A nanobody against a DUF1330 protein, round by round

A tryptophan, next to a proline in a loop, is the most distinctive residue of a site otherwise formed largely by alanine-rich helices. The site belongs to the target, a DUF1330 domain-containing protein from Noviherbaspirillum pedocola, of which the sequence below may be a single domain. The binder was a nanobody. All structures and shifts in binding described here came from computation, not experiment.

Target sequence: MPNAYVVGKISVKDERKWVEYRNQVPATIAPWGGEVVFRGKKASDFAKENPYTDIVVIRFPSIEAAKAWEASPAYQSIIPLRQEAAEVMLTAYQA

Starting nanobody: QVQLQESGGGLVQAGGSLRLSCAASGSIGSIGAMGWYRQAPGKQRELVAVIDGGVTYYADSVKGRFTISRDNAKNTVYLQMDSLRPEDTAVYYCNAVLAENLHVVYWGQGTQVTVSS

In silico complex, binder last:
């Protein structure tokens, strides 16, 4: 099965809540085989404006694992915190 | 602190069945996700199955043969392994995440499963 990659594009609204949310994400993805493989801050827009300033990329062993993680009670339980902390576009891509 | 204890491993002939158990104890509160990984000699640990509430996942190599289930009252996860193959031979580890502490993943010490041809 090809890996899947969940890409989060992030604009932080509340830094303290964002740190609180971000620190919990690794434990939610690990049971599903997830691993954060990239975090970054936007340096430049080369074509069209991207309104998000931060990016995270999480690798999963399959799209099915990524979907199961997103639907999991553990991850769902921190979505209210995520929503208070940041605007997030969260998208799964299959390699 | 949380301790996870696997049991139910052993030697079985190909085509046979085993049921693994993993019981959580200690300061456990609410258990969130629980799952099974396995590691064969000389290979990397691989995800086998996971359950969190009504959400489950199975690796392709075990779909249709293995079933994960859970008894929340006992804080125990099970892996029913049917139609076993020699390629299923590995040490099986359980893991768990507490619902109220999403900063730590707990692991058991493992149980050996050996499938003879």
């Amino acid at each position: 099965m090809p890996n899947a990659y969940v890409v989060g594009k992030i604009s932080v609204k509340d830094e303290r809540k964002w740190v609180e949310y971000r620190n919990q994400v690794p434990a939610t993805i690990a049971p599903w085989g997830g691993e954060v493989v990239f975090r970054g801050k936007k340096a430049s827009d080369f074509a069209k404006e991207n309104p998000y300033t931060d990016i995270v990329v999480i690798r999963f062993p399959s799209i099915e694992a990524a979907k199961a993680w997103e639907a999991s009670p553990a991850y769902q339980s921190i979505i209210p915190l995520r929503q208070e902390a940041a605007e997030v576009m969260l998208t799964a891509y299959q390699a | 602190q949380v301790q996870l204890q696997e049991s139910g491993g052993g030697l079985v002939q190909a085509g046979g069945s085993l049921r693994l158990s993993c019981a959580a104890s200690g300061s456990i509160g609410s258990i969130g996700a629980m799952g099974w990984y396995r590691q064969a000699p000389g290979k990397q640990r691989e995800l086998v199955a996971v359950i969190d509430g009504g959400v489950t996942y199975y690796a392709d190599s075990v779909k249709g043969r293995f079933t994960i289930s859970r008894d929340n009252a006992k804080n125990t996860v099970y892996l029913q392994m049917d139609s076993l193959r020699p390629e299923d031979t590995a040490v099986y580890y359980c893991n768990a995440v507490l619902a109220e502490n999403l900063h730590v993943v707990y692991w058991g010490q493992g149980t050996q499963v050996t499938v003879s041809s």

Residues are numbered sequentially along each chain, not by an antibody scheme. In the starting model, the target's Trp32 was surrounded by the binder's framework residue Leu47 and by Val50, Asp52, Val55 and Tyr57 of CDR2, the second binding loop. The neighboring target Pro31 lay against binder Ala33, Val50 and Val97, while framework Tyr37 hydrogen-bonded to the target backbone at Ala30 and Pro31. The binder's CDR3 ran along the target helix from Asn23 to Thr28.

In each round, a script altered the best design so far, called the reference, and the variant was compared with it.

Round 1 made the change Ile51Val in CDR2, and the variant outperformed the starting design in silico. Neither side chain kept in regular contact with the target, and binder Tyr37 lost its hydrogen bond to the backbone of target Pro31, so the contacts did not explain the gain. The variant became the reference.

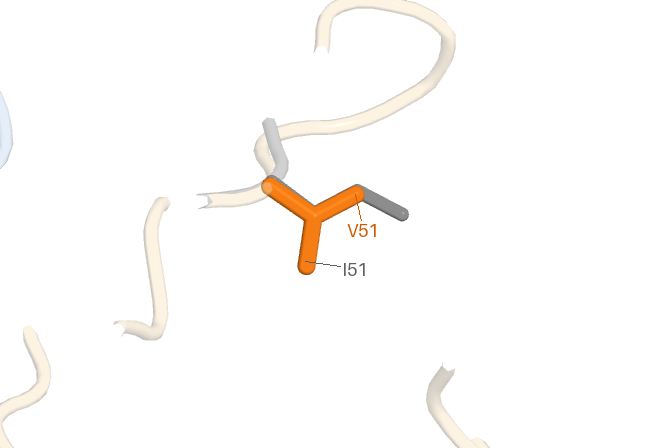
Ile51Val, with no target residue near enough to draw; close-ups show the old side chain in gray, the new one in orange and target residues in blue. Here and below, any dashes link polar atoms that lie close in one sampled model; the discussion ignores those that don't recur across predictions.

In round 2, Val105Tyr in CDR3 scored below the reference. Valine had rested against target Ala27, whereas tyrosine met Ala30, about one helical turn farther along. A compact aliphatic group is a natural partner for an alanine methyl, and the longer aromatic side chain may have overshot a useful contact. Val105 stayed.

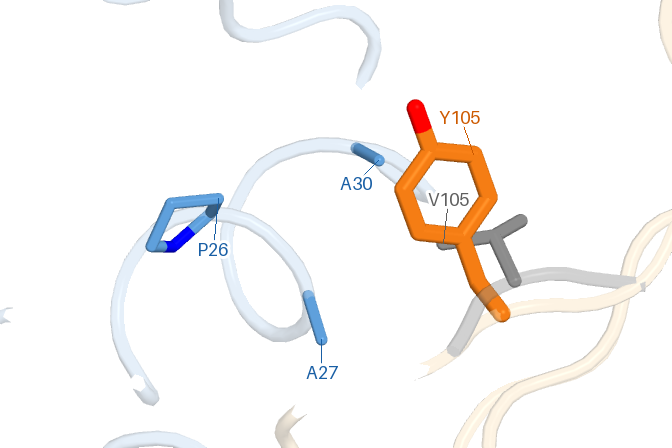
Val105Tyr beside target Pro26, Ala27 and Ala30.

Round 3 tried Asn101Asp in CDR3, which was computed to be favorable. The change added a negative charge while keeping nearly the same shape. Neither residue engaged the target consistently, so any effect on loop conformation or longer-range electrostatics remained conjecture. Asp101 was carried forward alongside Val51.

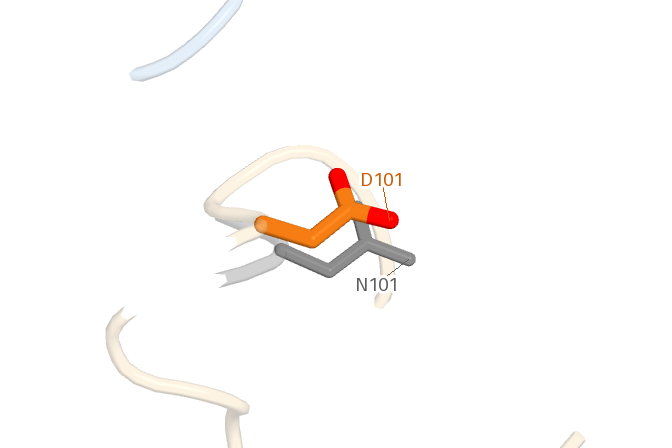
Asn101Asp, with no target residue close enough to be shown.

His103Val, also in CDR3, underperformed in silico in round 4. Histidine had lain against target Asn23 and Gln24, but valine only grazed Asn23 and Ala27. This end of the helix presents polar amide side chains, which probably suited a flat, polar ring better than a short hydrocarbon branch. The change was dropped.

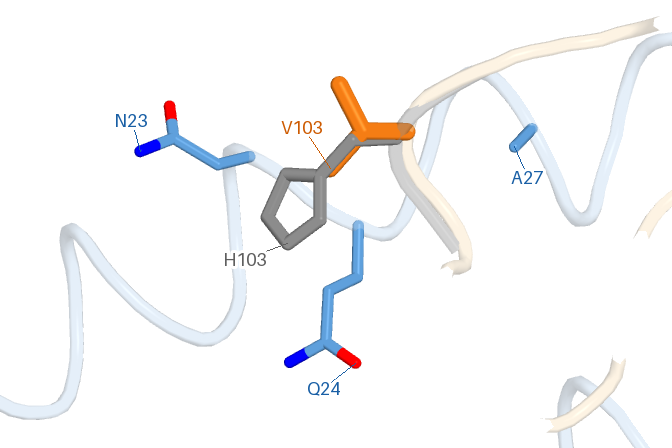
His103Val with target Asn23, Gln24 and Ala27.

Round 5 introduced Asp52Phe in CDR2, and it scored far below the reference. Aspartate had fitted against target Trp32 and Pro73 and formed a hydrogen bond with the backbone of Ala74. Near the start of a helix, backbone NH groups often lack partners, and a carboxylate serves them well. Phenylalanine cannot accept such a bond, although the variant could not be placed reliably on the target, leaving its contacts unknown.

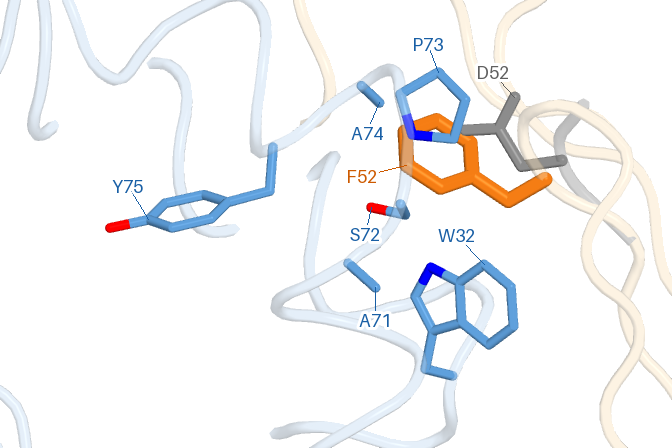
Asp52Phe, with the variant laid onto the earlier design's pose, among target Trp32 and Ala71 through Tyr75.

In round 6, Asp52Trp was computed to be strongly unfavorable. Again, no trustworthy bound arrangement emerged. Tryptophan is larger still, and its ring NH donates hydrogen bonds where aspartate accepts them, so it was probably a poor match for target Ala74 in both size and chemistry. The reference kept Asp52.

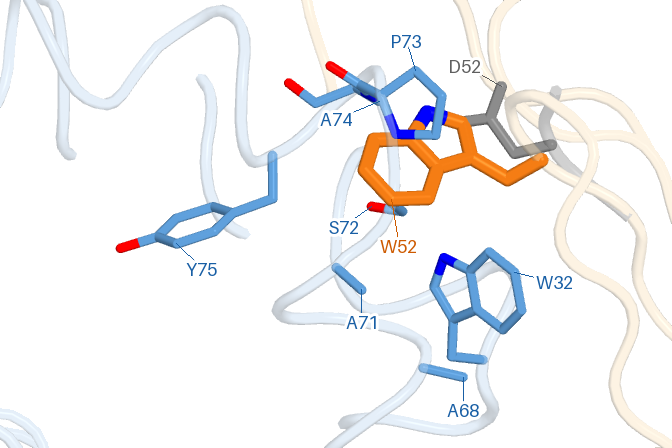
Asp52Trp, superimposed on the earlier design's pose, near target Trp32, Ala68, Pro73 and Ala74.

Round 7 tested Val105Ile in CDR3, which scored about level with the reference. Isoleucine preserved the contact with target Ala27 and also reached Ala30. Read together with the tyrosine variant, this suggested that holding Ala27 mattered, while touching Ala30 added little. With no clear gain, valine remained.

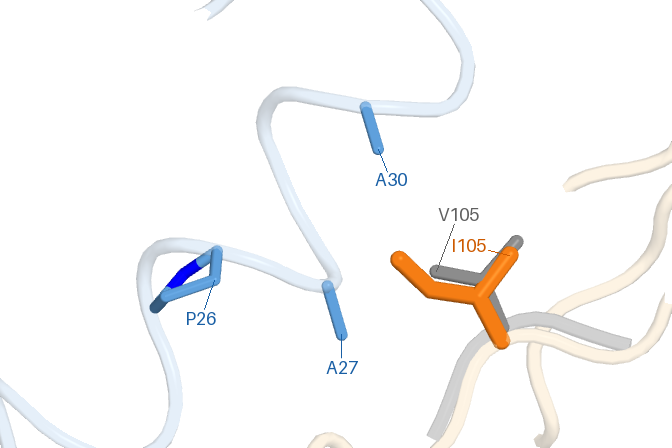
Val105Ile alongside target Pro26, Ala27 and Ala30.

The change in round 8 was Leu102Ile in CDR3, and it underperformed by a wide margin in silico. Isoleucine kept leucine's contact with target Gln24 and added one with Ala27. However, binder Val97 and Val105 lost their hold on Ala27, and binder Tyr37 lost a hydrogen bond that it made in the reference to the backbone of target Gly33. Moving the side-chain branch closer to the backbone may have shifted the whole loop, a large consequence for an exchange of isomers. Leucine was retained.

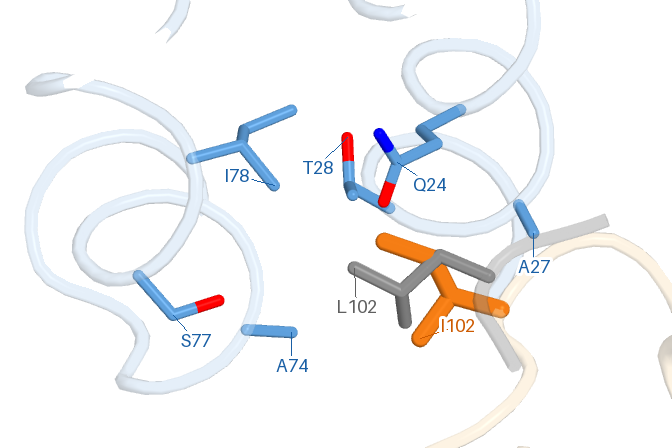
Leu102Ile among target Gln24, Ala27, Thr28, Ala74, Ser77 and Ile78.

In round 9, His103Ala in CDR3 scored below the reference and was set aside. Alanine gave up histidine's contacts with target Asn23 and Gln24 and only brushed Ala27. Binder Val105 also came away from Ala27, although Tyr37 regained its bond to the backbone of target Pro31. As with valine, the likely problem was a side chain too short and nonpolar for the target's amides.

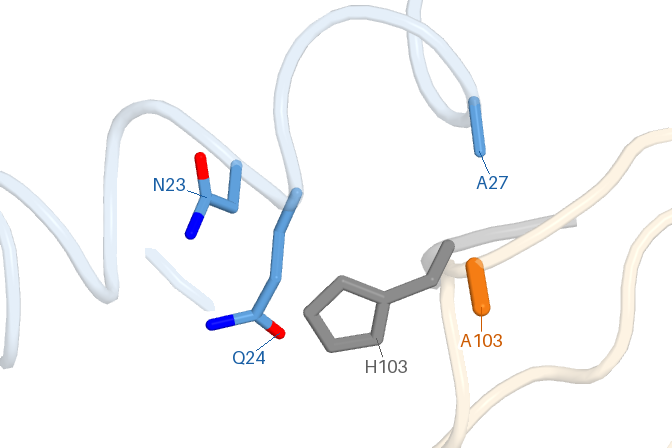
His103Ala near target Asn23, Gln24 and Ala27.

Round 10 brought Val55Phe in CDR2, computed to be highly unfavorable. Valine had nestled among target Trp32, Ala68 and Ala71, a nonpolar patch well suited to a small branched side chain. The variant had no dependable position on the target, so crowding by the phenyl ring was plausible but could not be confirmed. Val55 stayed.

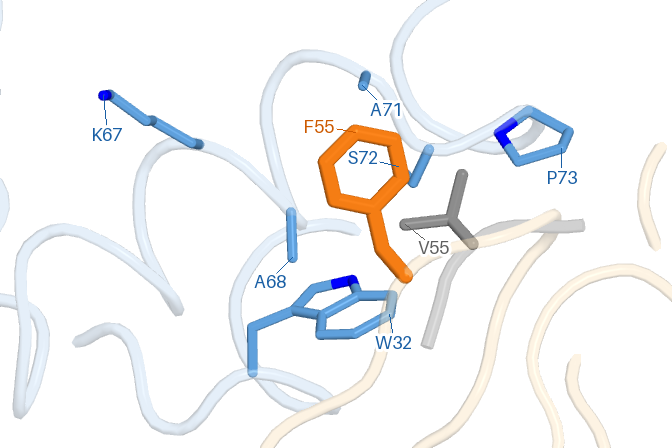
Val55Phe with nearby target residues including Trp32, Ala68 and Ala71.

Val50Asn, in CDR2, scored far below the reference in round 11 and was discarded. Like valine, asparagine lay against target Pro31 and Trp32, and it even added a hydrogen bond to the Pro31 backbone. Meanwhile, binder Tyr37 lost its bonds to the backbone of target Ala30 and Gly33, and binder Tyr57 lost its bond to target Ser62. Burying an amide against these rings probably cost more, in shed water and disturbed neighbors, than the new bond repaid.

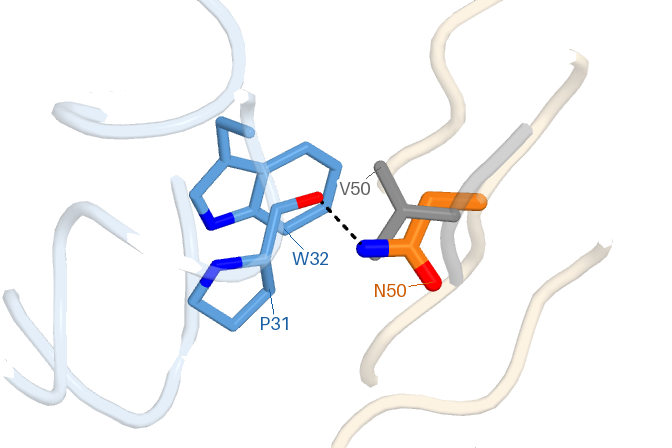
Val50Asn next to target Pro31 and Trp32.

Round 12 combined Tyr57Gln in CDR2 with Leu102Ile in CDR3, and the pair greatly underperformed in silico. In the reference, tyrosine had spanned target Trp32, Glu64 and Ala65 and hydrogen-bonded to Ser62, while leucine touched target Gln24. The variant's placement was too uncertain for new contacts to be read. Losing the aromatic ring may have hurt, but Leu102Ile had been very damaging alone, so the glutamine's share was unknown. Neither change was kept.

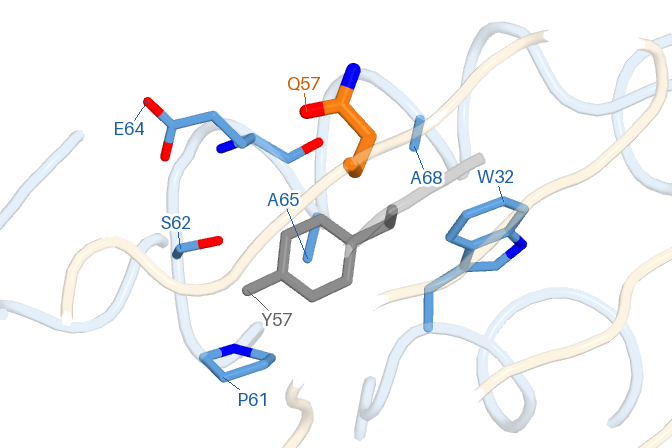
Tyr57Gln amid target Trp32, Pro61, Ser62, Glu64, Ala65 and Ala68.

In round 13, Asp52Tyr in CDR2 scored far below the reference. Despite its hydroxyl, tyrosine gave no credible model of the complex. All the aromatic replacements had fared alike, suggesting that the space by target Trp32, Pro73 and Ala74 called for a short hydrogen-bond acceptor. Each had added bulk and removed charge together, so those effects could not be separated. Aspartate remained.

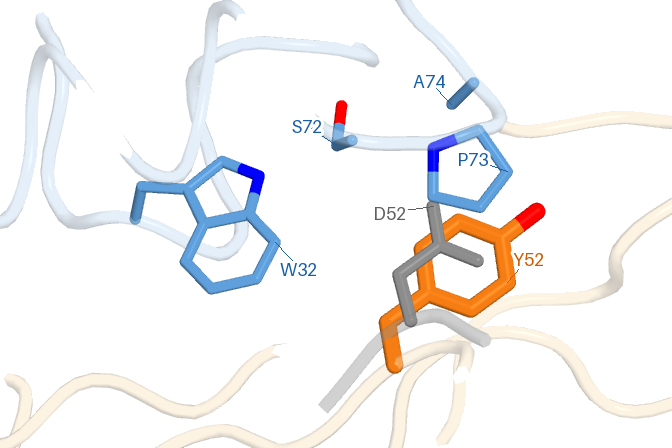
Asp52Tyr beside target Trp32, Ser72, Pro73 and Ala74.

Round 14 made Gly53Ala in CDR2, which was computed to be unfavorable and was not adopted. Glycine and alanine each only skimmed target Pro73, but with alanine the adjacent binder Asp52 lost its hydrogen bond to the backbone of target Ala74. Glycine permits backbone angles that other residues resist, and that freedom may have helped position the aspartate.

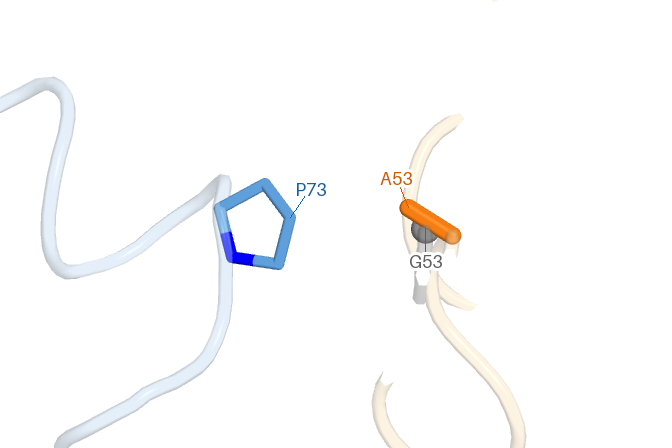
Gly53Ala and target Pro73.

Gly53Tyr followed in round 15 and scored below the reference. The much larger side chain still made only glancing contact with target Pro73, and the bond from binder Asp52 to target Ala74 disappeared again. When such different replacements do the same damage, the loss of glycine itself is the likelier cause. Gly53 was kept.

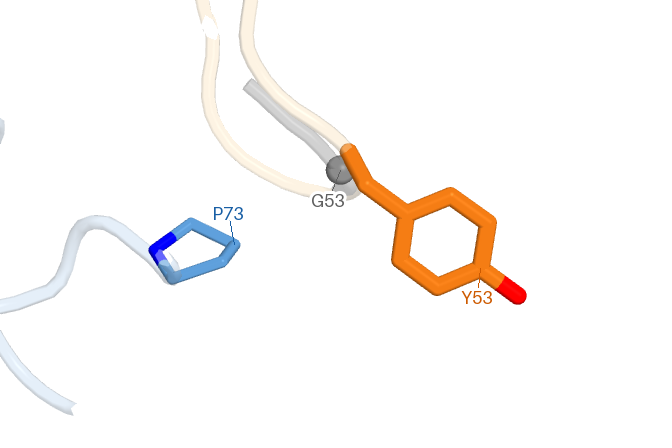
Gly53Tyr shown with target Pro73.

Round 16 paired Val97Ile with Val104Thr, both in CDR3, and the variant outperformed the reference in silico. Isoleucine sat against target Ala27 and Pro31 as valine had, while position 104 stayed at the fringe of Ala27. The extra carbon at 97 may have filled the nonpolar space more fully, or threonine's hydroxyl may have suited a position at the edge of the interface. Neither change was tested alone, so the credit belonged to the pair, and both entered the reference.

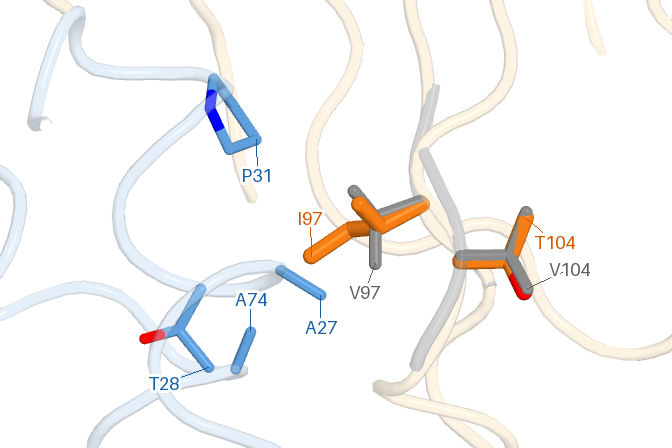
Val97Ile and Val104Thr with target Ala27, Thr28, Pro31 and Ala74.

In round 17, Val55Asn in CDR2 scored below the updated reference. Valine's contacts with target Trp32, Ala68 and Ala71 vanished, asparagine made no lasting ones, and binder Asp52 lost its bond to target Ala74. With the phenylalanine result, this implied that the position needed a side chain both small and nonpolar. Valine stayed.

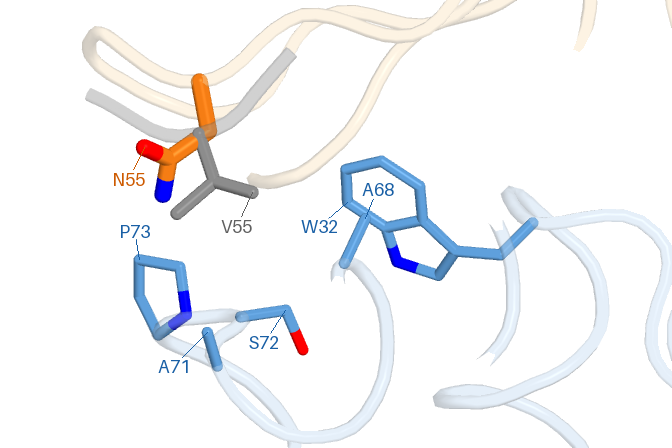
Val55Asn near target Trp32, Ala68, Ala71, Ser72 and Pro73.

Round 18 tried Ile97Ser in CDR3, which was computed to be strongly unfavorable. Where isoleucine had pressed against target Ala27 and Pro31, the small, polar serine scarcely reached them. This supported a need for hydrophobic bulk here, without showing whether isoleucine was better than valine. Ile97 was retained.

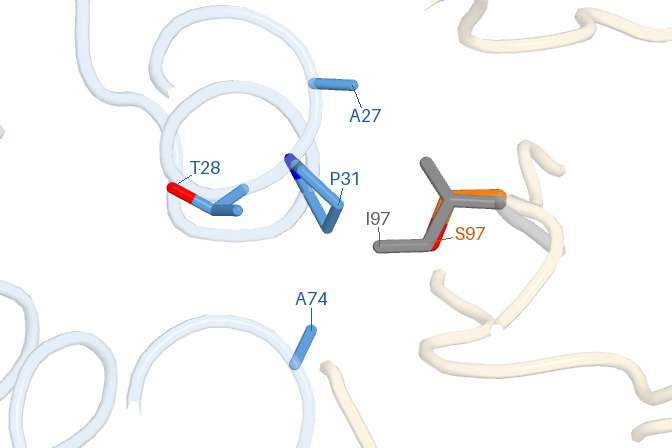
Ile97Ser beside target Ala27, Thr28, Pro31 and Ala74.

Asn95Arg, at the base of CDR3, underperformed heavily in silico in round 19 and was rejected. Either residue made only marginal contact with target Ala30 and Pro31. Elsewhere, binder Leu102 gained a contact with target Ala27, but the hydrogen bonds from binder Tyr37 to target Ala30 and Gly33, and from binder Asp52 to target Ala74, were lost. Accommodating the long, charged arginine may have nudged the nanobody out of register.

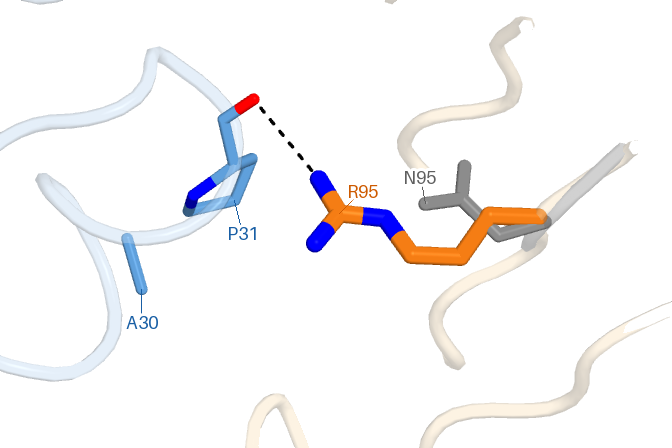
Asn95Arg, with the old binder laid onto the new pose, near target Ala30 and Pro31.

The best design overall was the one from round 16, carrying Ile51Val, Val97Ile, Asn101Asp and Val104Thr. It scored far above the starting nanobody, and its interface was predicted with confidence.

Final nanobody: QVQLQESGGGLVQAGGSLRLSCAASGSIGSIGAMGWYRQAPGKQRELVAVVDGGVTYYADSVKGRFTISRDNAKNTVYLQMDSLRPEDTAVYYCNAILAEDLHTVYWGQGTQVTVSS

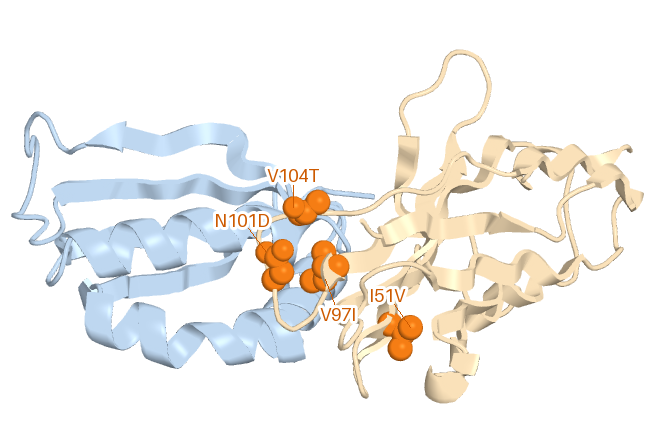
The whole final complex, with the target in pale blue, the binder in pale orange and the side chains that differ from the start as orange spheres.

For this target, the predictions favored a close nonpolar fit around its Pro31, Trp32 and nearby alanines. On the binder, that meant compact valines at 50 and 55, an aliphatic side chain such as isoleucine at 97, and valine or isoleucine at 105. Along the target helix they favored the binder's leucine at 102, against Gln24, and its histidine at 103, against Asn23 and Gln24. Binder Ala33 and Leu47 completed the nonpolar patch but were never varied.

Around that patch, the predictions favored keeping the binder's hydrogen bonds: Asp52, with glycine beside it, to the backbone of target Ala74; Tyr37 to the backbone of target Ala30 and Gly33; and Tyr57 to target Ser62. The case for the tyrosines was indirect, since neither was changed alone. The substitutions to avoid were aromatic rings at 52, 55 and 105, polar residues at 50, 55 and 97, replacements for Gly53, arginine at 95, isoleucine at 102 and small nonpolar residues at 103. The predicted gains all came from conservative changes, mostly at positions with little direct contact, that left the side chains around the target's tryptophan in place.